Substitutions in a nanobody against a SUI1 domain-containing protein

The target was a SUI1 domain-containing protein from leotiomyceta.

Target sequence: MSIENLKSFDPFAEADDDTGDIKKVENHIHIRIQQRNGRKSLTTVTGLPAKFDPGKILTFFRKEFACNGNKVNDEKAGEVIQLQGDQRKKVLDFLVDKKSGLGLNPDNITVHGA

Starting nanobody, numbered sequentially along its chain: QVQLQESGGGLVQAGGSLRLSCAASGTISSINMMGWYRQAPGKQREWVAGITIDGLEFYADFVKGRFTISRDNAKNTVFLQMNSLKPEDTAVYYCNRIGLGDDGRRLPWGKGTQVTVSS

In silico complex, binder last:
């Protein structure tokens, strides 16, 4: 899947110049795991940059990770992608992969433990 | 304040192996992601690998299965096992948290450890 097909709109997506210690965080992405009694874990992804279409990303995740998934709107976190199972590694790998993924900076991503 | 000391670098021929260590002077057991970065002369520091508090490992594309990160939270130590080293891996290697803390800052950077891979 081409990375361009995942973008929705980007009139002012500027990466700040790299200063080595800059804390420029346009969006901070959180990848969390929820353990559920008697059910598979849920992986949640919040904070995706607005230039990416959460629906298209969800479709990609469901297909490529062979898992169920859903998109919900949270009043505080905005669009939340939910994936069945512990998909944290696959999600992070996709977000940071420069060739086959979004090429995002890992410094803007937090993967939470269980 | 936590201080970081990297060690284990050296001169090695292509195809060789090194094991890097990062000792912290304070607890790092609450830091969600610790990792390794590298900086070659004239280049920006780039991410190499990361490991979550519960042991999930993540690697930059150029690693291609050659490196293994680990952490020992009880000993406040992070490691990087580097196998099948290439001349392109020559750099100073640093450890730190991945991302920023609640105070908006990284841990203070250590001096790093030089890895030199000869052909």
């Amino acid at each position: 899947m081409s990375i361009e097909n995942l973008k929705s709109f980007d009139p002012f997506a500027e990466a700040d110049d790299d200063t080595g210690d800059i804390k420029k965080v346009e969006n901070h992405i959180h990848i969390r795991i929820q353990q559920r009694n008697g059910r598979k874990s849920l992986t949640t992804v919040t904070g995706l940059p607005a230039k990416f279409d959460p629906g298209k990303i969800l479709t990609f995740f469901r297909k490529e990770f062979a898992c169920n998934g859903n998109k919900v709107n949270d009043e505080k976190a905005g669009e939340v992608i939910q994936l069945q199972g512990d998909q944290r590694k696959k999600v992070l790998d996709f977000l940071v992969d420069k060739k086959s993924g979004l090429g995002l900076n890992p410094d803007n991503i937090t993967v939470h433990g269980a | 304040q936590v201080q970081l000391q990297e060690s284990g670098g050296g001169l090695v021929q292509a195809g060789g192996s090194l094991r890097l260590s990062c000792a912290a002077s304070g607890t790092i057991s609450s830091i969600n992601m610790m990792g390794w970065y590298r900086q070659a002369p004239g280049k920006q520091r780039e991410w190499v690998a990361g490991i979550t508090i519960d042991g999930l490992e993540f690697y930059a594309d150029f690693v291609k299965g050659r490196f293994t990160i680990s952490r020992d939270n009880a000993k406040n130590t992070v490691f990087l096992q580097m196998n099948s080293l290439k001349p392109e891996d020559t750099a100073v290697y640093y450890c730190n948290r991945i991302g920023l803390g609640d105070d908006g800052r990284r841990l203070p950077w250590g001096k790093g450890t030089q890895v030199t891979v000869s052909s």

All structures and outcomes here were computed rather than measured, and real binding may differ.

The first variant, D54I+L56A, altered the nanobody's CDR2 loop, where D54 formed a salt bridge with R88 in a target helix and L56 lay against the same arginine. It was predicted to diminish binding greatly, and no reliable binding orientation emerged. Isoleucine lacks the charge and alanine the reach, so target R88 probably lost both partners at once. The starting design remained the running best.

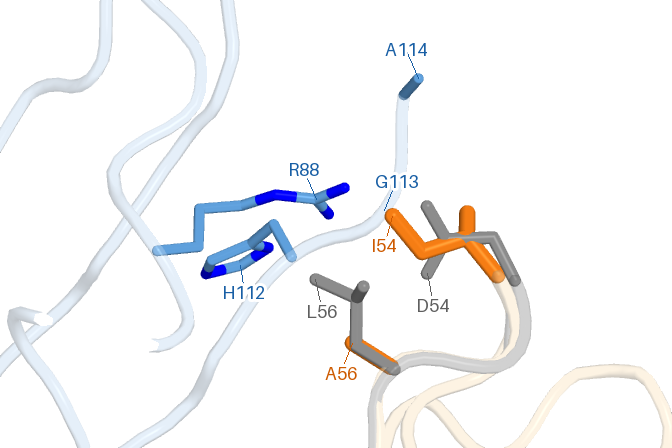
D54I+L56A overlaid on the earlier pose, with old side chains gray, new ones orange and target R88, H112, G113 and A114 blue. Dashes in these pictures mark polar contacts in a single prediction; a bond that most other predictions lack is treated as absent in the text.

N32Y+L100E+D103G changed CDR1 residue N32, which rested on target T110, and two CDR3 residues without steady target contacts. A large boost in binding was predicted, and this variant became the running best. The nanobody shifted on the target: Y32 reached target H112 as well as T110, while E100 formed a backbone-to-backbone hydrogen bond with target D107, despite their like charges. The broader ring, the new bond or the flexibility of glycine could each have contributed.

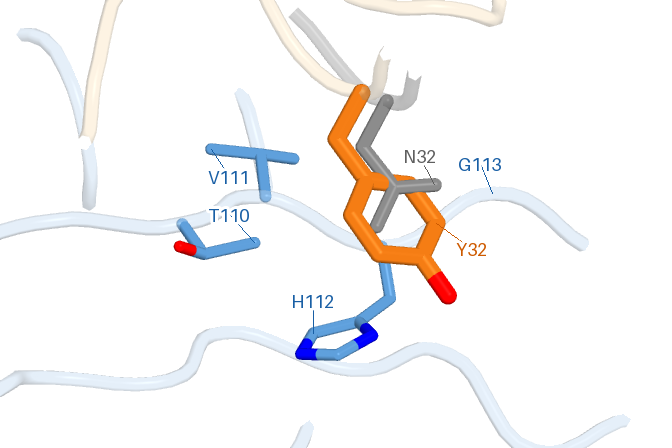
N32Y beside target T110, V111, H112 and G113.

In Y32E+D54L, the nanobody exchanged the tyrosine lying on target T110 and H112, along with the aspartate that now engaged target R88, G113 and the backbone of A114. These substitutions were predicted to diminish binding sharply, leaving no dependable model of the complex. Leucine cannot reproduce the aspartate's polar bonds, and glutamate may have been a poor replacement for a flat aromatic surface.

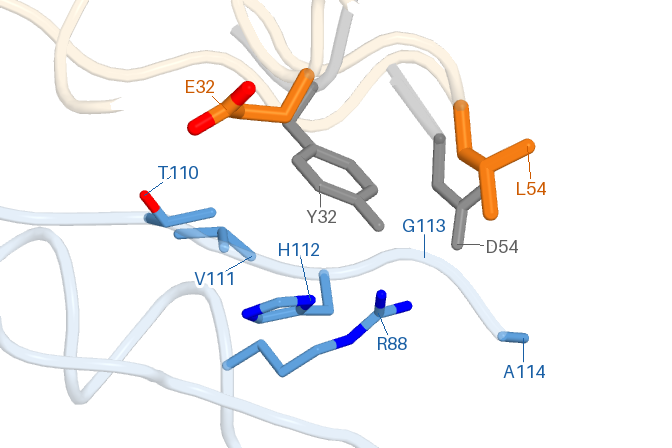
Y32E+D54L on the earlier pose, near target R88, T110, H112 and A114.

M33R+E100L+D102E involved M33 of CDR1, which lay across target strand residues T110 and V111, and two CDR3 acids: E100, bonded through its backbone to target D107, and D102, touching target H28. Predicted binding was greatly diminished, and the nanobody could not be placed with confidence. Putting a charge where methionine had made nonpolar contact was a plausible cause, although the three effects could not be separated.

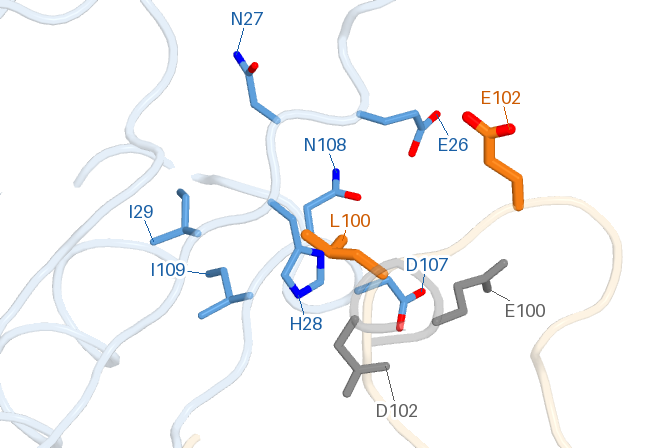
E100L+D102E on the earlier pose, near target H28, D107 and N108.

Next came F58Y+G101L. In CDR2, F58 sat against target helix residues L92 and V96; in CDR3, the backbone of G101 hydrogen-bonded to target H28. The pair was predicted to diminish binding severely, with no convincing arrangement of the two proteins. A hydroxyl may have been unwelcome on the hydrophobic patch, or leucine may have disfavored a loop shape that glycine allowed.

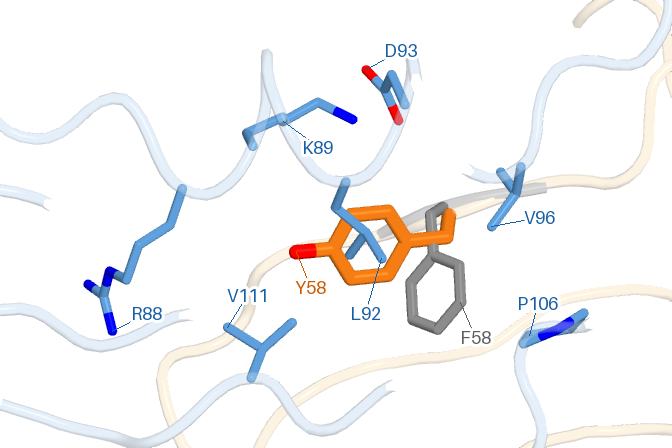
F58Y on the earlier pose, facing target K89, L92 and V96.

I98V+G99Q replaced neighbors in CDR3, where I98 leaned on target P106 and the backbone of G99 bonded to target D107. The prediction was for much diminished binding, and the orientation became uncertain. Valine offers less surface to the proline ring, while glutamine adds bulk where the chains approached closely. Either could have disturbed the fit.

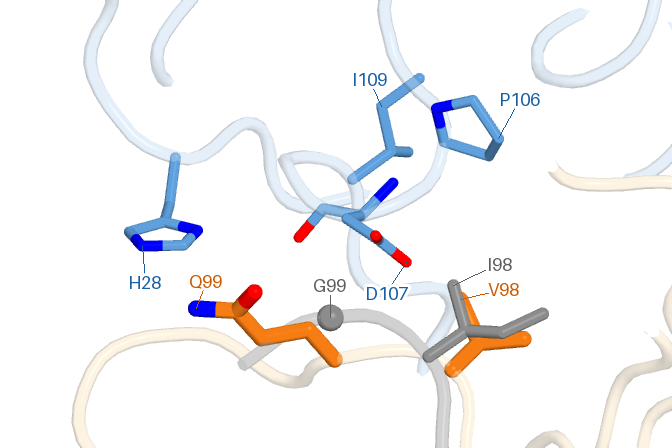
I98V+G99Q with target H28, P106, D107 and I109.

Y32M+E100L replaced the nanobody's tyrosine on target T110 and H112 and its glutamate beside target D107. This combination was predicted to boost binding and became the running best, with G103 retained. M32 made no steady contact, whereas the restored L100 kept the backbone hydrogen bond and also rested against target D107. Relief of repulsion between two acids was a likely explanation, though neither substitution was tried alone. Evidently the tyrosine contacts were dispensable in this setting.

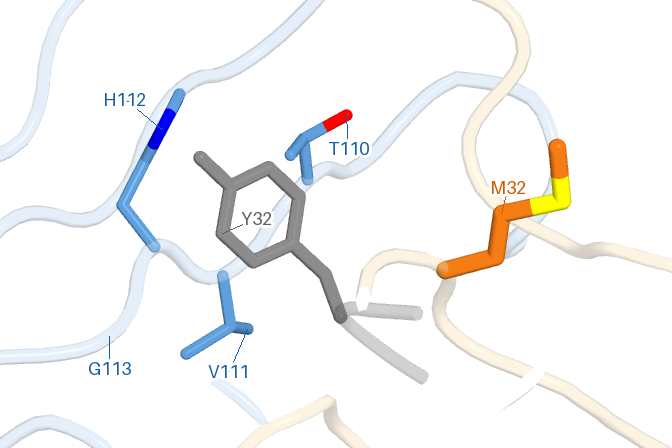
Y32M beside target T110, V111, H112 and G113.

T52I+I98S changed the CDR2 threonine touching target V111 and the CDR3 isoleucine on target P106. Binding was predicted to diminish substantially. I52 still met target V111, but S98 only grazed target D107 and no longer covered the proline. Elsewhere, nanobody M32, Y37 and F58 gained contacts while M33 and D61 lost some. The new contacts apparently did not compensate for the missing hydrophobic support at target P106, although extra bulk at nanobody position 52 might also have mattered.

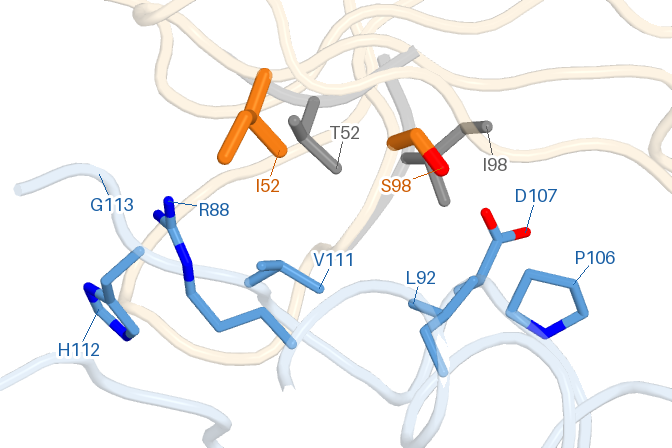
T52I+I98S with target P106, D107 and V111.

D54Y+I98F put aromatic rings in place of the nanobody's aspartate at target R88, G113 and A114 and its isoleucine at target P106. The variant was predicted to diminish binding greatly and yielded no trustworthy complex. Tyrosine could not preserve the salt bridge, and phenylalanine, though hydrophobic, may have had an unsuitable shape for the space beside the proline.

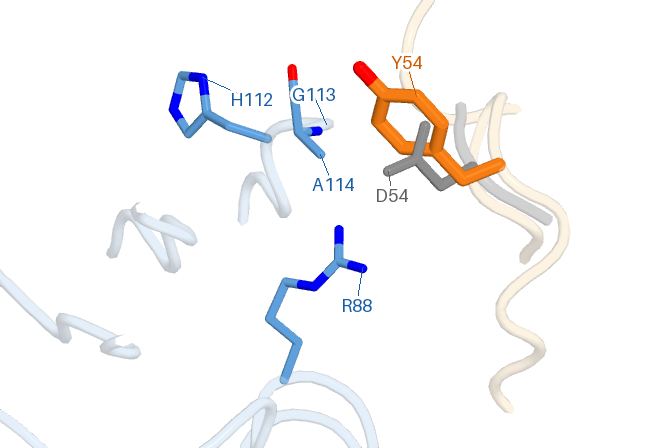
D54Y on the earlier pose, near target R88, G113 and A114.

In L56G+L100Y, two nanobody leucines changed: L56, lying along target R88 and K89, and L100, which touched target D107 and bonded to its backbone. Computed binding was far diminished, with no well-defined placement. The long hydrocarbon stems of arginine and lysine offer a leucine useful surface, which glycine would leave uncovered. Tyrosine may also have been awkward to accommodate in CDR3.

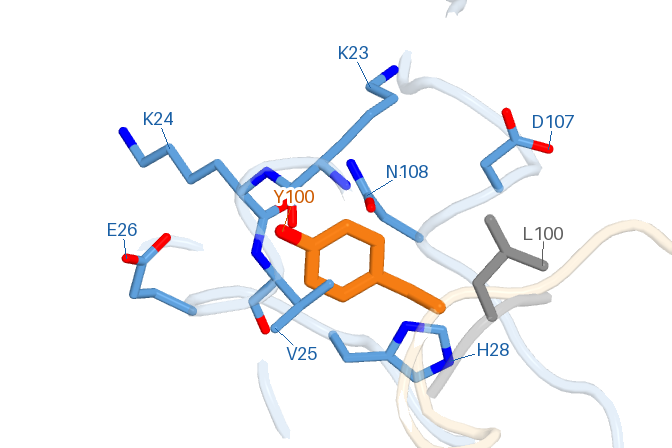
L100Y on the earlier pose, near target E26, H28 and D107.

D102Q+R106N neutralized two CDR3 residues, D102, which merely brushed target H30, and R106, which formed a salt bridge with target D107. This was predicted to diminish binding strongly. Neither new residue held a steady contact, and nanobody L100 no longer rested against target D107. Loss of the salt bridge seemed the likeliest cause, since asparagine has neither the length nor the charge of arginine.

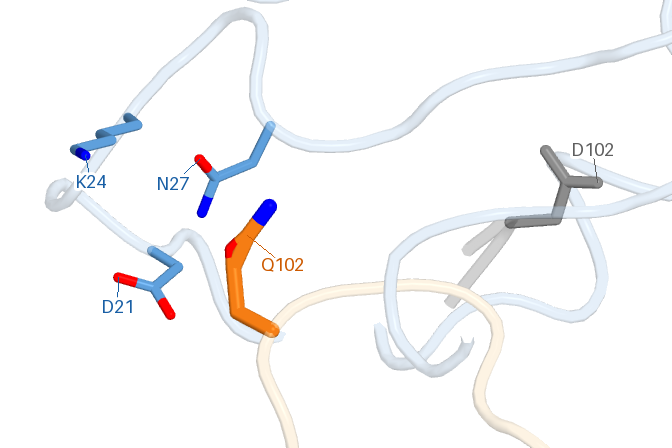
D102Q near target D21, K24 and N27, with the old nanobody overlaid on the new pose.

F58W+R105Y enlarged the CDR2 ring on target L92 and replaced a CDR3 arginine that had no steady partner. Together they were predicted to diminish binding by a wide margin. W58 still touched target L92 and Y105 found no lasting contact, but nanobody framework residue D61 lost its packing against target D97 and K98 and its hydrogen bond to the backbone of K99. The larger ring may have nudged that edge of the interface away.

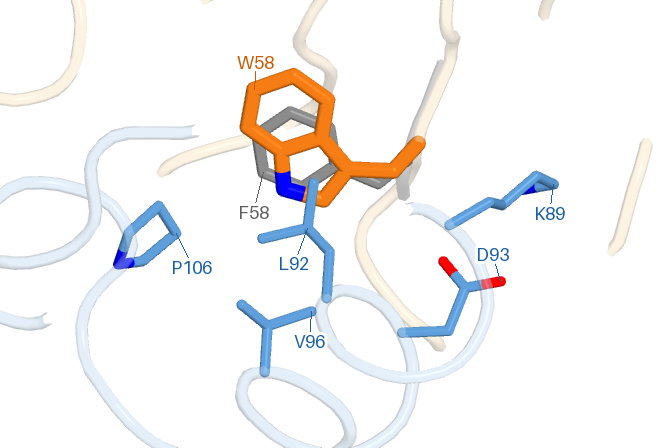
F58W facing target K89, L92, D93 and V96.

D54P+G101S+D102S altered the nanobody's aspartate at target R88, G113 and A114, its glycine bonded to target H28, and its aspartate just reaching target H30. Greatly diminished binding was predicted, without a reliable geometry. Proline removes the charge and constrains the backbone, which probably disrupted the CDR2 contacts, though the serines could have added to the loss.

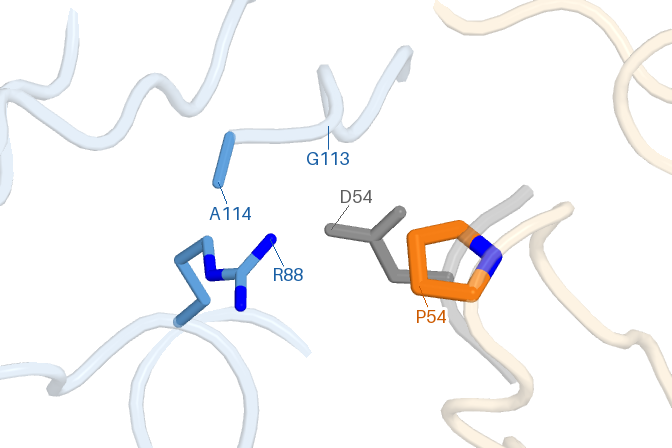
D54P on the earlier pose, near target R88, G113 and A114.

M33R+D102E+G103D changed the CDR1 methionine on target T110 and V111, together with CDR3 residues D102, in glancing contact with target H30, and G103, which had no steady contact. The set was predicted to diminish binding severely, and the complex was left poorly defined. Both variants containing R33 had now behaved this way, suggesting that a long, charged side chain did not suit the target strand, but both also contained E102.

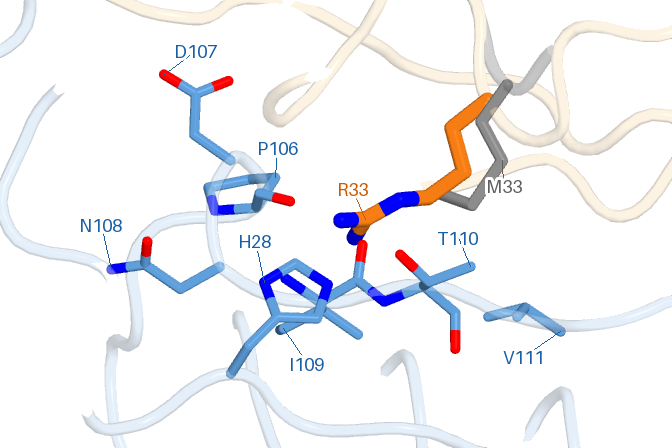
M33R on the earlier pose, near target I109, T110 and V111.

L56P+Y59N lay within CDR2, where L56 contacted target R88 and K89 and Y59 skimmed target V96. Modelled binding diminished steeply, and no orientation was credible. Like glycine before it, proline could not offer leucine's reach, and it may have distorted the loop. Removing the tyrosine might also have weakened the nanobody's own packing.

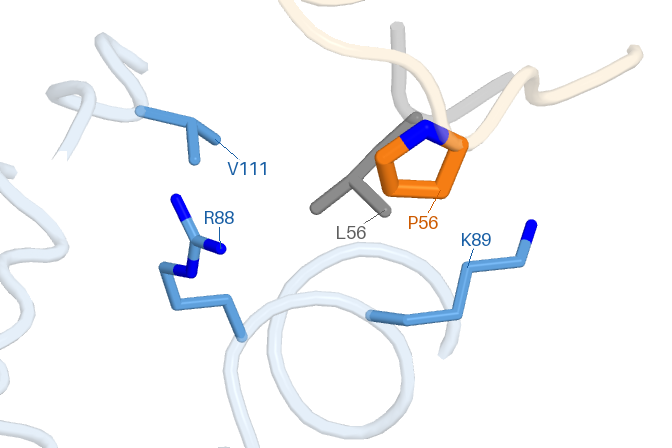
L56P on the earlier pose, near target R88, K89 and V111.

D102E+G103D lengthened the CDR3 aspartate that grazed target H30 and added an acid at the adjacent glycine, which had no regular partner. It was predicted to diminish binding. Neither new residue engaged the target steadily; nanobody L100 lost its packing and backbone bond with target D107, while G99 gained a backbone bond to that residue. The substitutions therefore seemed to act indirectly, through loop shape. The loss was smaller than with M33R+D102E+G103D, pointing to an additional cost from M33R itself.

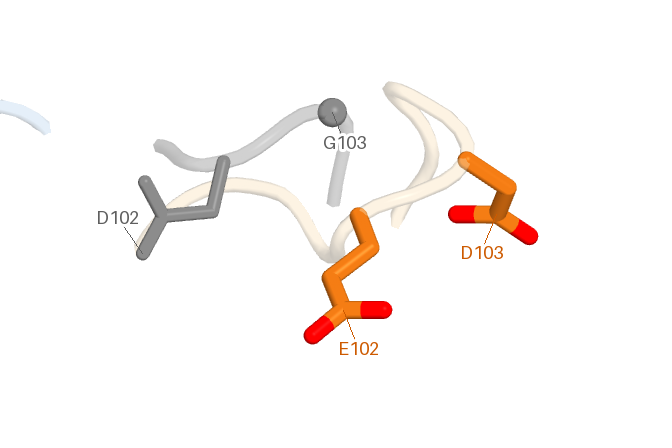
D102E+G103D, with the old nanobody overlaid on the new pose and no target residue near enough to draw.

D54E+G99S+D102F extended the nanobody's acid at target R88, G113 and A114. It also replaced G99, which lightly touched target H28, P106, D107, I109 and T110, and D102, at the fringe of target H30. The variant was predicted to diminish binding greatly, and its placement was unreliable. Glutamate kept the charge but may have been too long for the aspartate's bonds; crowding by serine or an effect of phenylalanine on the loop was also possible.

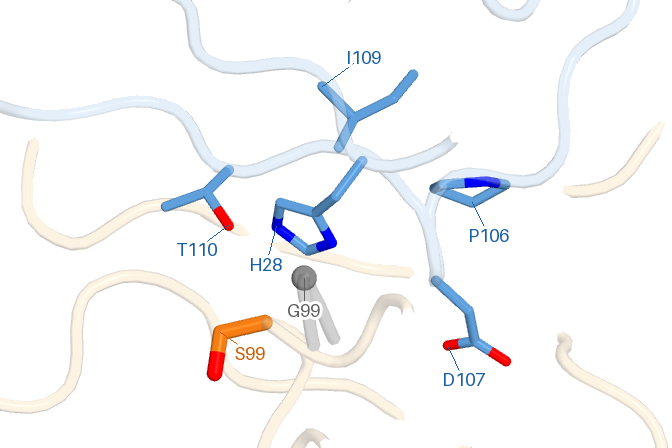
G99S among target H28, P106, D107, I109 and T110.

The best design overall was the one produced by Y32M+E100L. Because position 100 had returned to leucine, it differed from the start only by N32M+D103G, yet it was predicted to boost binding greatly and had a confidently modelled interface. Neither changed residue touched the target steadily, so their direct contacts did not explain the gain.

Final nanobody: QVQLQESGGGLVQAGGSLRLSCAASGTISSIMMMGWYRQAPGKQREWVAGITIDGLEFYADFVKGRFTISRDNAKNTVFLQMNSLKPEDTAVYYCNRIGLGDGGRRLPWGKGTQVTVSS

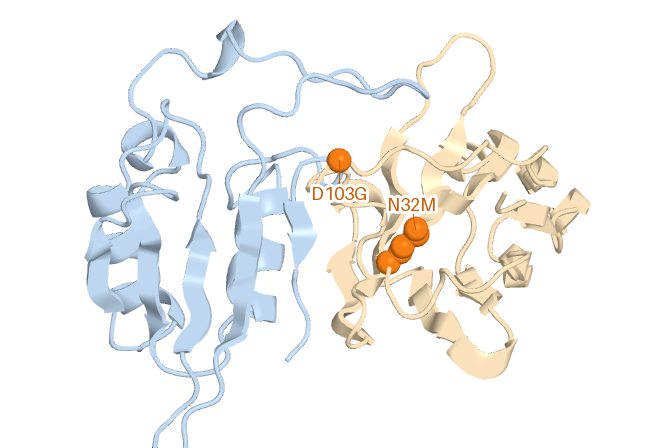
The final complex, with the target pale blue, the nanobody pale orange and side chains differing from the start as orange spheres.

The predictions favored a binder that complemented two charges on this target. A short acid at nanobody position 54 met target R88 and the backbone of A114, with leucine at 56 alongside. Target D107 received a salt bridge from nanobody R106, a hydrogen bond from framework Y37 and a backbone bond from an uncharged L100. Hydrophobic contact came from nanobody M33 and T52 on the target strand around V111, F58 on target L92, W47 on target V96 and P106, and I98 on that same proline. Nanobody E57, D61 and G101 added hydrogen bonds involving backbone atoms.

The predictions also favored keeping glycine at nanobody positions 99, 101 and 103, probably for close approach and loop freedom. They disfavored arginine at 33 and variants that replaced D54 or R106, shortened L56, resized I98, enlarged F58 or combined E102 with D103. Since substitutions always came in groups, most of these single-position preferences remained inferences.